# Redesigning an antibody against a Boletus lectin

The target was a ricin B lectin domain-containing protein from Boletus.

Target sequence (residues unprefixed below): MVNFPNIPAQGVQFRLRARDSEYVIYSRTQNDPLVWHYNGPPYNDQIFTLIYGTGPRLNLYAIKSVPNGRVLYSRYTAEPNVGNIGGDGTYNDNWFQFIQDDNDPNSFRIYSLASDSVLYSRTTQDPQFGNYTGAKYNDQLWHFEIVSGQ

Starting antibody Fv (heavy chain H: and light chain L:, each numbered sequentially): VH: QVQLVQSGAEVKKPGSSVKVSCKASGGTLSGSRISWVRQAPGQGLEWMGGIVSIFDITNYAQKFQGRVTITADESTSTAYMELSSLRSEDTAVYYCARTKKKQPSYDSGTRIYKEIWGQGTTVTVSS VL: QSALTQPASVSASPGQSITISCTGTSSDFLDREPVSWYQQHPGKAPKLLIFDDNKRPSGVSHRFSGSKSGNTASLTISGLQAEDEADYYCASLGPIPNIVFGTGTKVTVL

Here is the predicted structure of the unmutated complex.
């Protein structure tokens, strides 16, 4: 399995867009669910930057909301399984690996070591967004969508 | 249900390598983590590393980084742990364990947390 | 160095309850990570007793219960029986992405 080669540099702003659903992830501080997917106009709560891991977290990344500074988490221990929290990667469930797809080298999965899961976005069955441990599906494929003026 | 069957005991000389297999019988490695844990005589449990086989993602304890290689073959439902540059202090029982975690949300199922262990493989390193 | 500290041994008579502690090396280590507990009889592989701090897998007796407060996790064995004589280990992710086992506790039934 190969790490995705085109990781945004530190400071670069991006949206995370699902390849097949075309929904983007948002992360906000009000109105549950705080983290979900969205198919509509662009808003600032869809914009992230990366915190690069160091030492034992080499090739791991925290996904930080630009407008509010919270980082994503992916966990199995409680609902919501995918959410946000303050700090700059305080918890192991804040750290993600971007794994290139074997069949589509332009797409990647967003893997959480702490939960052994990948993020998904789908339109056909509830819940439409979350994390999953098990098999590979195309609803787990994402792109970095770079924000203009980077 | 799923059982983990490990390869047989081995006697090795210092400086050599050992490769232990762990086969999932009655199931697959899909959707699970395989961990390798060793236990020296009279000692506690020591995690060596693990693999998430569907993604081929490996993690190693820092103590073993550079000496241990963990792999999996989905087609045979078998995981492997290879330890190189053996020393006498590597004499231990080596266990594999399969941990399956399943969130309730994706498949409309219940939360699952299941863990099974292999029978252990004794590796003796002596000159 | 990440380690989970347990008492070396605990003993009690049949029918009594015992509690085994598991403490992380930093003041907030276990507070942030789910804890598991394992039972190991001599010559046998470990068996999972508790996951997620306080949950029992199917087939594990309700006499085993887990709890966590701050940086300390606890395993309680109520109604102690002869077959509970074994070694017990806690486990969790460390501050780095490694699984860390506790030092182990030998339980003796008097």
């Amino acid at each position: 399995m190969v790490n995705f080669p085109n990781i945004p540099a530190q400071g670069v702003q991006f949206r995370l867009r699902a390849r097949d659903s075309e929904y983007v992830i948002y992360s906000r501080t009000q109105n549950d669910p705080l983290v979900w997917h969205y198919n509509g106009p662009p808003y600032n709560d869809q914009i992230f930057t990366l915190i690069y891991g160091t030492g034992p977290r080499l090739n791991l990344y925290a996904i930080k909301s630009v407008p509010n500074g919270r980082v994503l988490y992916s966990r199995y221990t409680a609902e919501p399984n995918v959410g946000n929290i303050g700090g700059d990667g305080t918890y192991n469930d804040n750290w993600f690996q971007f794994i290139q797809d074997d069949n589509d080298p332009n797409s990647f999965r967003i893997y959480s070591l702490a939960s052994d899961s990948v993020l998904y976005s789908r339109t056909t069955q509830d819940p439409q967004f979350g994390n999953y441990t098990g098999a590979k599906y195309n609803d787990q494929l994402w792109h970095f969508e770079i924000v203009s003026g980077q | 249900q799923v059982q983990l069957v490990q390869s047989g005991a081995e006697v090795k000389k210092p400086g050599s390598s050992v490769k232990v297999s762990c086969k999932a019988s009655g199931g697959t490695l899909s959707g699970s983590r395989i961990s390798w844990v060793r236990q020296a005589p009279g000692q506690g449990l020591e995690w060596m590393g693990g693999i998430v086989s569907i993604f081929d993602i490996t993690n190693y304890a820092q103590k073993f980084q550079g000496r241990v290689t963990i792999t999996a073959d989905e087609s045979t439902s078998t995981a492997y742990m290879e330890l190189s540059s053996l020393r006498s202090e590597d004499t231990a029982v080596y266990y594999c364990a399969r941990t399956k975690k399943k969130q309730p949300s994706y498949d409309s199922g219940t939360r699952i947390y299941k863990e099974i262990w292999g029978q252990g493989t004794t590796v003796t390193v002596s000159s | 160095q990440s380690a989970l500290t347990q008492p070396a041994s605990v003993s009690a008579s049949p029918g009594q309850s015992i509690t085994i502690s598991c403490t992380g090396t930093s003041s907030d280590f276990l507070d942030r990570e789910p804890v598991s507990w394992y039972q190991q009889h001599p010559g046998k592989a470990p068996k999972l007793l508790i996951f997620d701090d306080n949950k029992r897998p199917s087939g594990v007796s309700h006499r085993f219960s887990g709890s966590k407060s701050g940086n300390t996790a606890s395993l309680t064995i109520s109604g102690l029986q002869a077959e509970d004589e074994a070694d017990y280990y806690c486990a969790s992710l460390g501050p780095i992405p490694n699984i860390v086992f506790g030092t182990g506790t030998k339980v003796t039934v008097l």

All structures, and every verdict on whether binding rose, fell or held, were computed rather than measured.

## Design 1

The first change, H:isoleucine 57 to serine, replaced a CDR-H2 side chain resting against Ile99 and Tyr111. Predicted affinity was about the same, and the starting antibody remained the current lead. Serine kept the Tyr111 contact and hydrogen-bonded to Gln97, perhaps offsetting the lost hydrophobic surface.

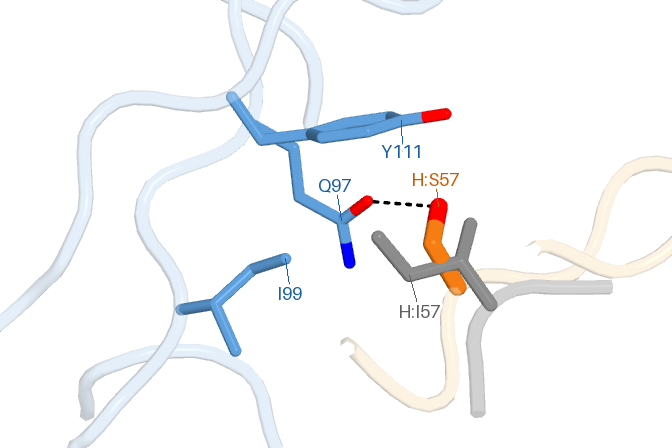
H:isoleucine 57 (gray) to serine (orange), with target residues Gln97, Ile99 and Tyr111 in blue. In every panel, a dashed line is a polar contact in that particular model; the text follows the consensus of the predictions, so the two can differ.

## Design 2

In CDR-L3, L:proline 97 to leucine altered a residue touching Leu113. Predicted affinity was higher, making this the current lead. Leucine also touched Leu113, while several heavy-chain contacts rearranged. A larger, more flexible hydrophobic residue may have fitted this patch better.

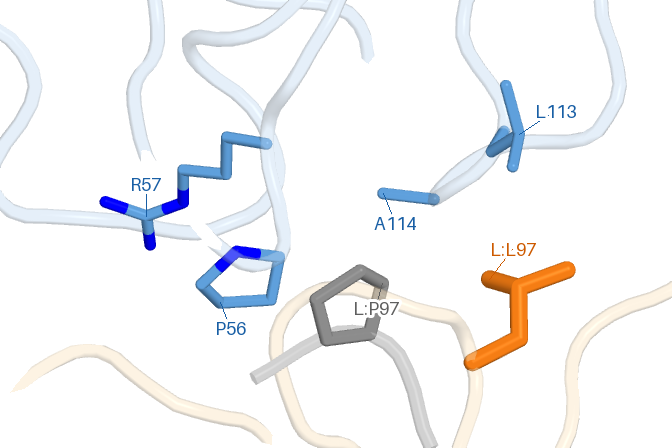
L:proline 97 to leucine, with Pro56, Leu113 and Ala114.

## Design 3

H:lysine 101 to histidine changed a CDR-H3 residue that lay against Tyr76 and hydrogen-bonded to the Ala114 backbone. Predicted affinity held steady, so the change was set aside. Histidine contacted Tyr76 and Thr133 and bonded to Tyr76 through its own backbone, apparently an even trade.

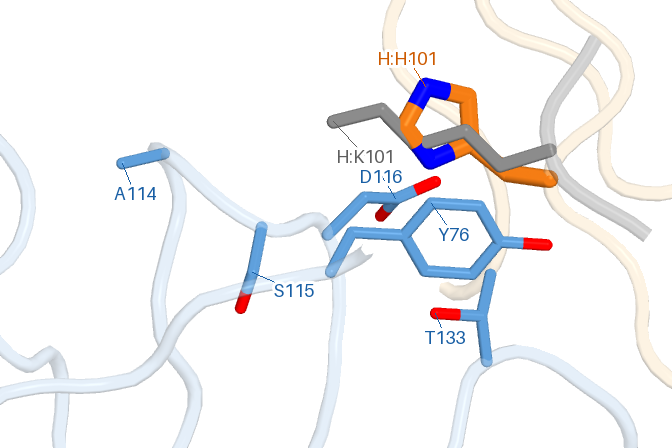
H:lysine 101 to histidine, with Tyr76, Ala114 and Thr133.

## Design 4

This design combined H:isoleucine 54 to leucine, H:phenylalanine 55 to tyrosine and H:lysine 102 to tyrosine. The isoleucine had grazed Gly134 and Lys136; the phenylalanine had contacted Met1, Ile99, Arg109, Tyr111, Val118 and Lys136; and the lysine's backbone had bonded to Tyr76.

With higher predicted affinity, it became the current lead. H:Leu54 settled against Lys136, H:Tyr55 kept all but the Arg109 and Val118 contacts, and H:Tyr102 preserved the backbone bond. Closer packing along the hydrocarbon stem of Lys136 may have helped, though no change was tested alone.

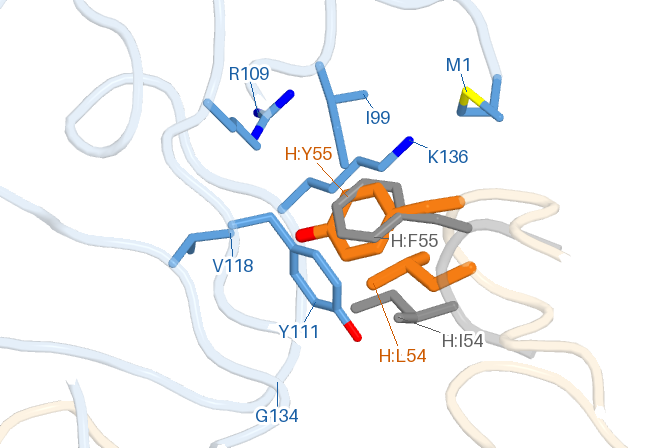
H:phenylalanine 55 to tyrosine and H:isoleucine 54 to leucine, with Ile99, Tyr111 and Lys136.

## Design 5

Next came H:tyrosine 55 to phenylalanine, H:aspartate 56 to asparagine and H:arginine 111 to asparagine. The tyrosine had covered the patch around Ile99, and the aspartate had brushed Met1. The CDR-H3 arginine had lain across Tyr76, Thr77 and Asn81, hydrogen-bonding to Asn81, Asn131 and the Tyr76 backbone.

Predicted affinity was far lower, and the changes were dropped. Phenylalanine regained Arg109 and Val118, but neither asparagine made a lasting contact. Losing arginine's reach and hydrogen-bond donors seemed the likeliest cause.

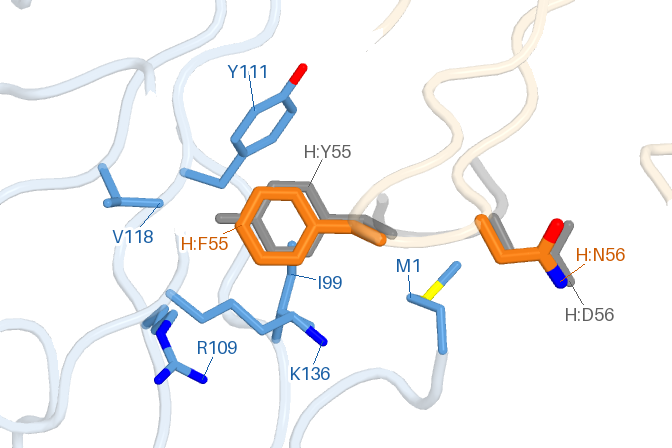
H:tyrosine 55 to phenylalanine and H:aspartate 56 to asparagine, with Met1, Ile99 and Tyr111.

## Design 6

L:isoleucine 96 to valine trimmed a CDR-L3 side chain touching Pro56. Predicted affinity was essentially unchanged, and the current lead stood. Valine still reached Pro56, suggesting that the extra carbon contributed little.

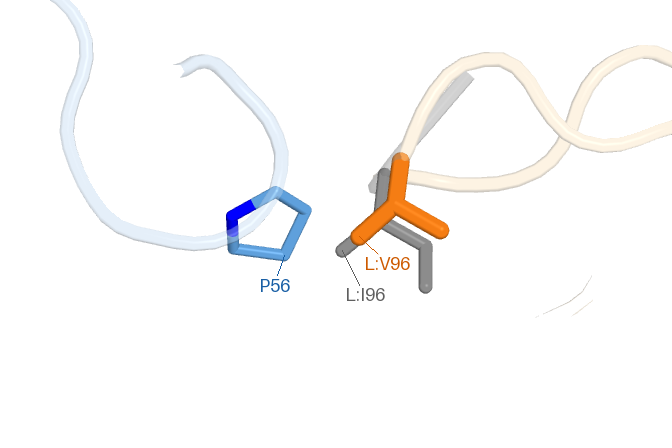
L:isoleucine 96 to valine, with Pro56.

## Design 7

Here the changes were H:glycine 31 to glutamate, H:asparagine 59 to valine and H:lysine 101 to histidine. The CDR-H1 glycine had lacked a stable partner, and the CDR-H2 asparagine had skimmed Leu113. The lysine had contacted Tyr76, Asp116, Thr133 and the Ala114 backbone.

Predicted affinity came out higher, and all three were carried forward. Valine nestled against Leu113, histidine lay against Tyr76 and Thr133, and glutamate found no partner. Since histidine alone had been neutral earlier, valine's hydrophobic contact was a plausible but unproven explanation.

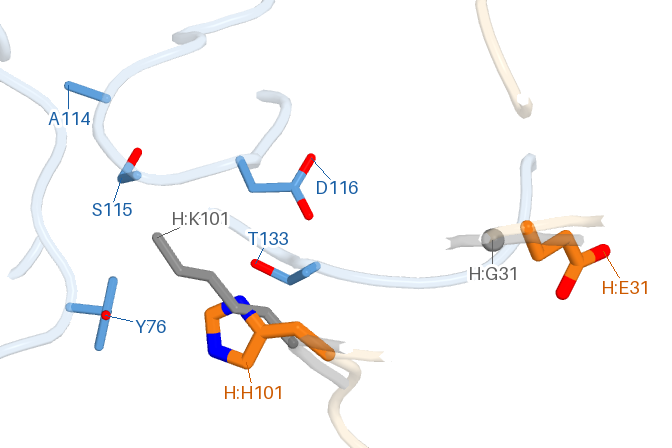
H:lysine 101 to histidine and H:glycine 31 to glutamate, with Tyr76, Asp116 and Thr133.

## Design 8

H:tyrosine 106 to threonine was paired with H:arginine 111 to tryptophan in CDR-H3. The tyrosine had sat among Tyr120, Arg122, Tyr132, Tyr137 and Asp139, hydrogen-bonding to Asp139 and Gln140. The arginine had touched Tyr76 and bonded to Thr133.

The pair gave much lower predicted affinity and was discarded. Threonine only grazed Arg122 and Gln125, probably being too short to fill the ring's site. Tryptophan kept Tyr76 but lost the Thr133 bond, so either change could have contributed.

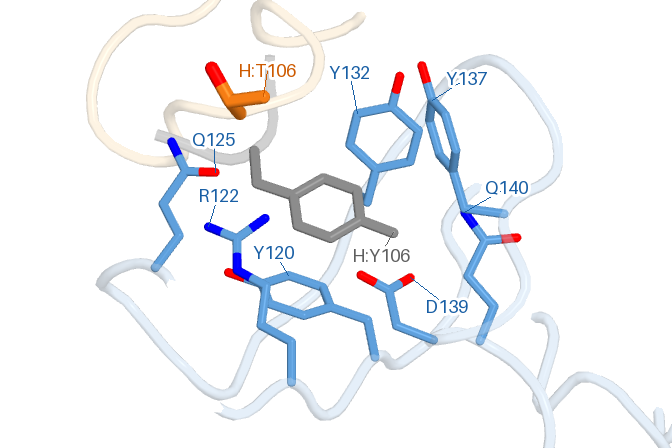
H:tyrosine 106 to threonine, with Tyr120, Arg122, Tyr132 and Asp139.

## Design 9

This design introduced H:tyrosine 55 to tryptophan, L:glutamate 33 to serine and L:leucine 97 to asparagine. The tyrosine had touched Ile99, Tyr111 and Lys136, the CDR-L1 glutamate had hydrogen-bonded to Asn92, and the leucine had contacted Asn92 and Leu113.

Predicted affinity was far lower, so none was kept. Tryptophan added Arg109 and Val118, serine scarcely reached Asn92, and asparagine touched Leu113 and bonded to its backbone. H:Val59 lost its hold on Leu113. The missing glutamate bond and a more polar setting for Leu113 may have outweighed the additions.

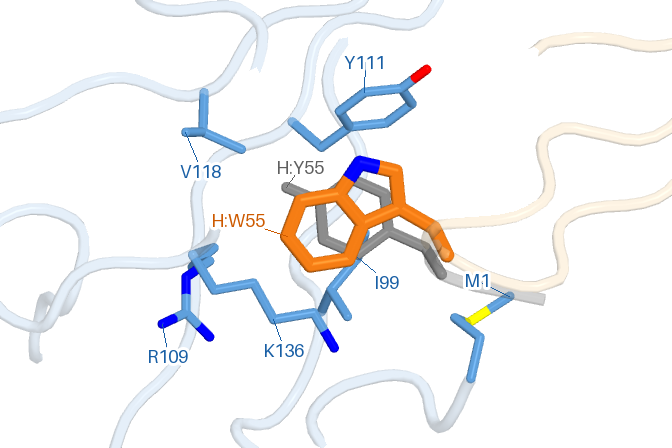
H:tyrosine 55 to tryptophan, with Ile99, Arg109, Tyr111 and Val118.

## Design 10

H:arginine 33 to lysine accompanied L:phenylalanine 51 to tyrosine. The CDR-H1 arginine had formed a salt bridge with Asp116 and hydrogen bonds to Tyr111 and the Leu113 backbone. The framework phenylalanine had made no lasting target contact.

Higher predicted affinity made this the current lead. Lysine kept only the salt bridge, and tyrosine stayed off the target. New hydrogen bonds linked H:His101 to Asp116 and the H:Leu54 backbone to Lys136. The changed residues' own contacts did not explain the gain, which may have been indirect.

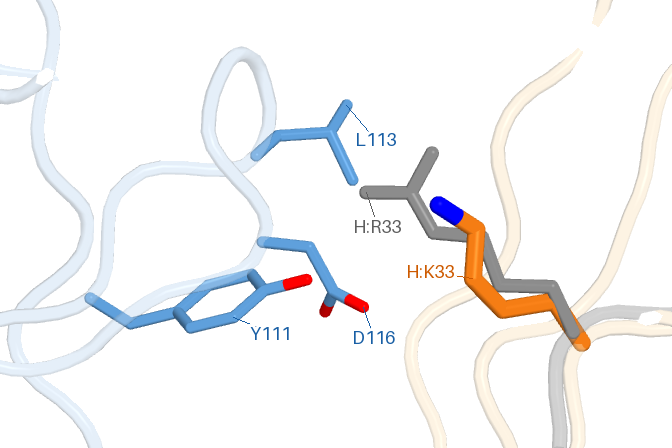
H:arginine 33 to lysine, with Tyr111, Leu113 and Asp116.

## Design 11

H:aspartate 56 to glycine and L:phenylalanine 29 to isoleucine replaced a residue brushing Val2 and a CDR-L1 ring against Tyr91. Predicted affinity stayed level, and neither was adopted. Glycine skimmed Met1 and isoleucine lost Tyr91, suggesting that this ring contact was dispensable.

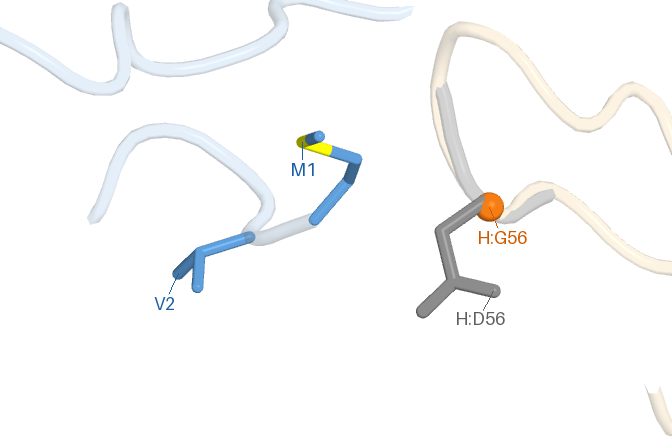
H:aspartate 56 to glycine, with Met1 and Val2.

## Design 12

H:aspartate 56 to glycine was then tried alone, removing the side chain near Val2. Predicted affinity was similar, leaving the current lead in place. Glycine brushed Val2 too, as might be expected of an undemanding edge position.

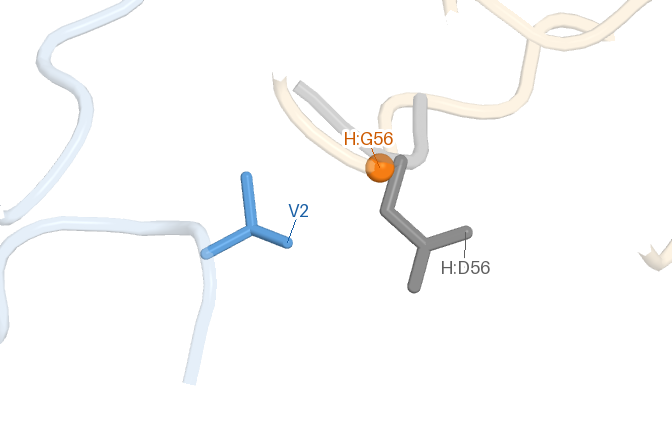
H:aspartate 56 to glycine, with Val2.

## Design 13

H:aspartate 56 to glycine, L:phenylalanine 29 to isoleucine and L:isoleucine 96 to valine altered the contacts with Val2, Tyr91 and Pro56, respectively. Predicted affinity hardly moved, and the current lead stayed. Glycine grazed Met1, isoleucine lost Tyr91 and valine kept Pro56. The H:Lys33 salt bridge disappeared, perhaps balanced by L:Leu97 touching Ala114 and making a backbone bond to Asn92.

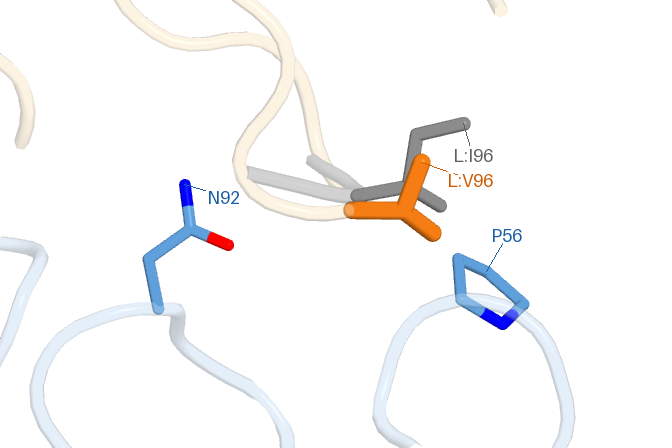
L:isoleucine 96 to valine, with Pro56 and Asn92.

## Design 14

L:isoleucine 96 to valine revisited the Pro56 contact alone, now in the current lead. Predicted affinity was again comparable, so isoleucine remained. Valine held Pro56, and the same trade of salt bridge for L:Leu97 contacts appeared, suggesting that the bridge was replaceable.

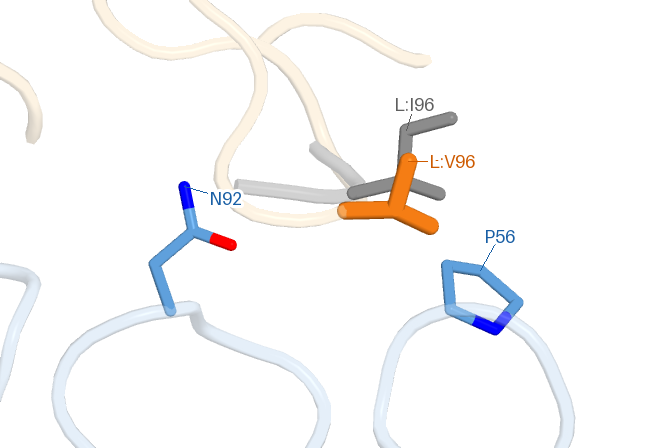
L:isoleucine 96 to valine, alongside Pro56 and Asn92.

## Design 15

This design combined H:glutamine 103 to isoleucine, H:arginine 111 to isoleucine and L:phenylalanine 29 to tyrosine. The CDR-H3 glutamine had hydrogen-bonded to Tyr132 and Thr133, partly through its backbone. The arginine had engaged Tyr76 and Thr133, and the phenylalanine Tyr91.

Predicted affinity was much lower, and the changes were rejected. The antibody shifted on the target, and of the new residues only H:Ile111 held a contact, with Tyr76. H:Lys33 and H:His101 lost their bonds to Asp116. Swapping polar side chains for hydrocarbons probably undid the network around Thr133.

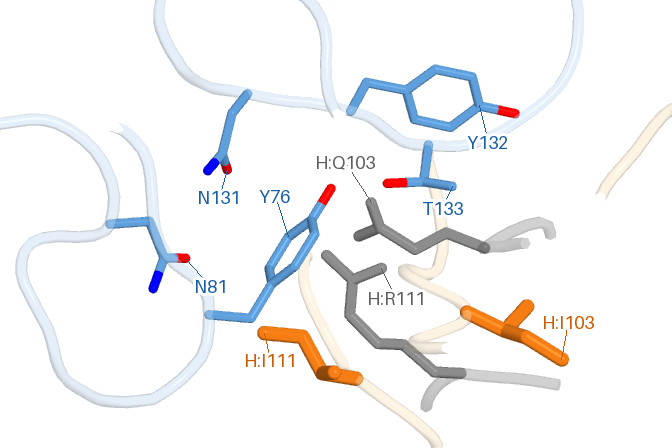
H:glutamine 103 to isoleucine and H:arginine 111 to isoleucine, with Tyr76, Tyr132 and Thr133.

## What the target wants

Design 10 was the best overall, with far higher predicted affinity than the start and a confidently modelled interface. It carried the changes from designs 2, 4, 7 and 10.

Final sequence: VH: QVQLVQSGAEVKKPGSSVKVSCKASGGTLSESKISWVRQAPGQGLEWMGGIVSLYDITVYAQKFQGRVTITADESTSTAYMELSSLRSEDTAVYYCARTKHYQPSYDSGTRIYKEIWGQGTTVTVSS VL: QSALTQPASVSASPGQSITISCTGTSSDFLDREPVSWYQQHPGKAPKLLIYDDNKRPSGVSHRFSGSKSGNTASLTISGLQAEDEADYYCASLGPILNIVFGTGTKVTVL

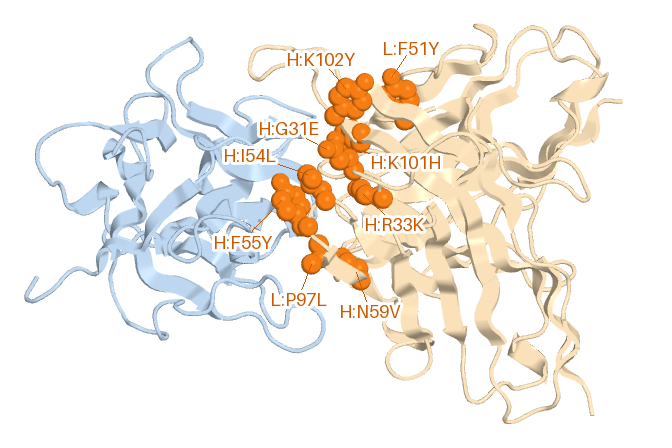
The final complex, with the target pale blue, the antibody pale orange and changed side chains as orange spheres.

The predictions favored a CDR-H3 with a hydrogen-bonding aromatic, H:Tyr106, in the site around Tyr120 and Asp139, and long polar side chains, H:Gln103 and H:Arg111, near Thr133 and Tyr76. Every design replacing H:Arg111 fared far worse, although each included other changes.

They also favored hydrophobic packing: H:Leu54 on Lys136, H:Tyr55 on Ile99 and Tyr111, H:Val59 on Leu113, and L:Leu97 nearby. H:Lys33 and H:His101 supplied polar partners for Asp116, as L:Glu33 did for Asn92.

H:Asp56, H:Ile57, L:Phe29 and L:Ile96 tolerated smaller residues without predicted gain. The combinations to avoid were those that stripped CDR-H3 of its hydrogen bonds, or that joined a bulkier ring at H:55 with short polar residues at L:33 and L:97.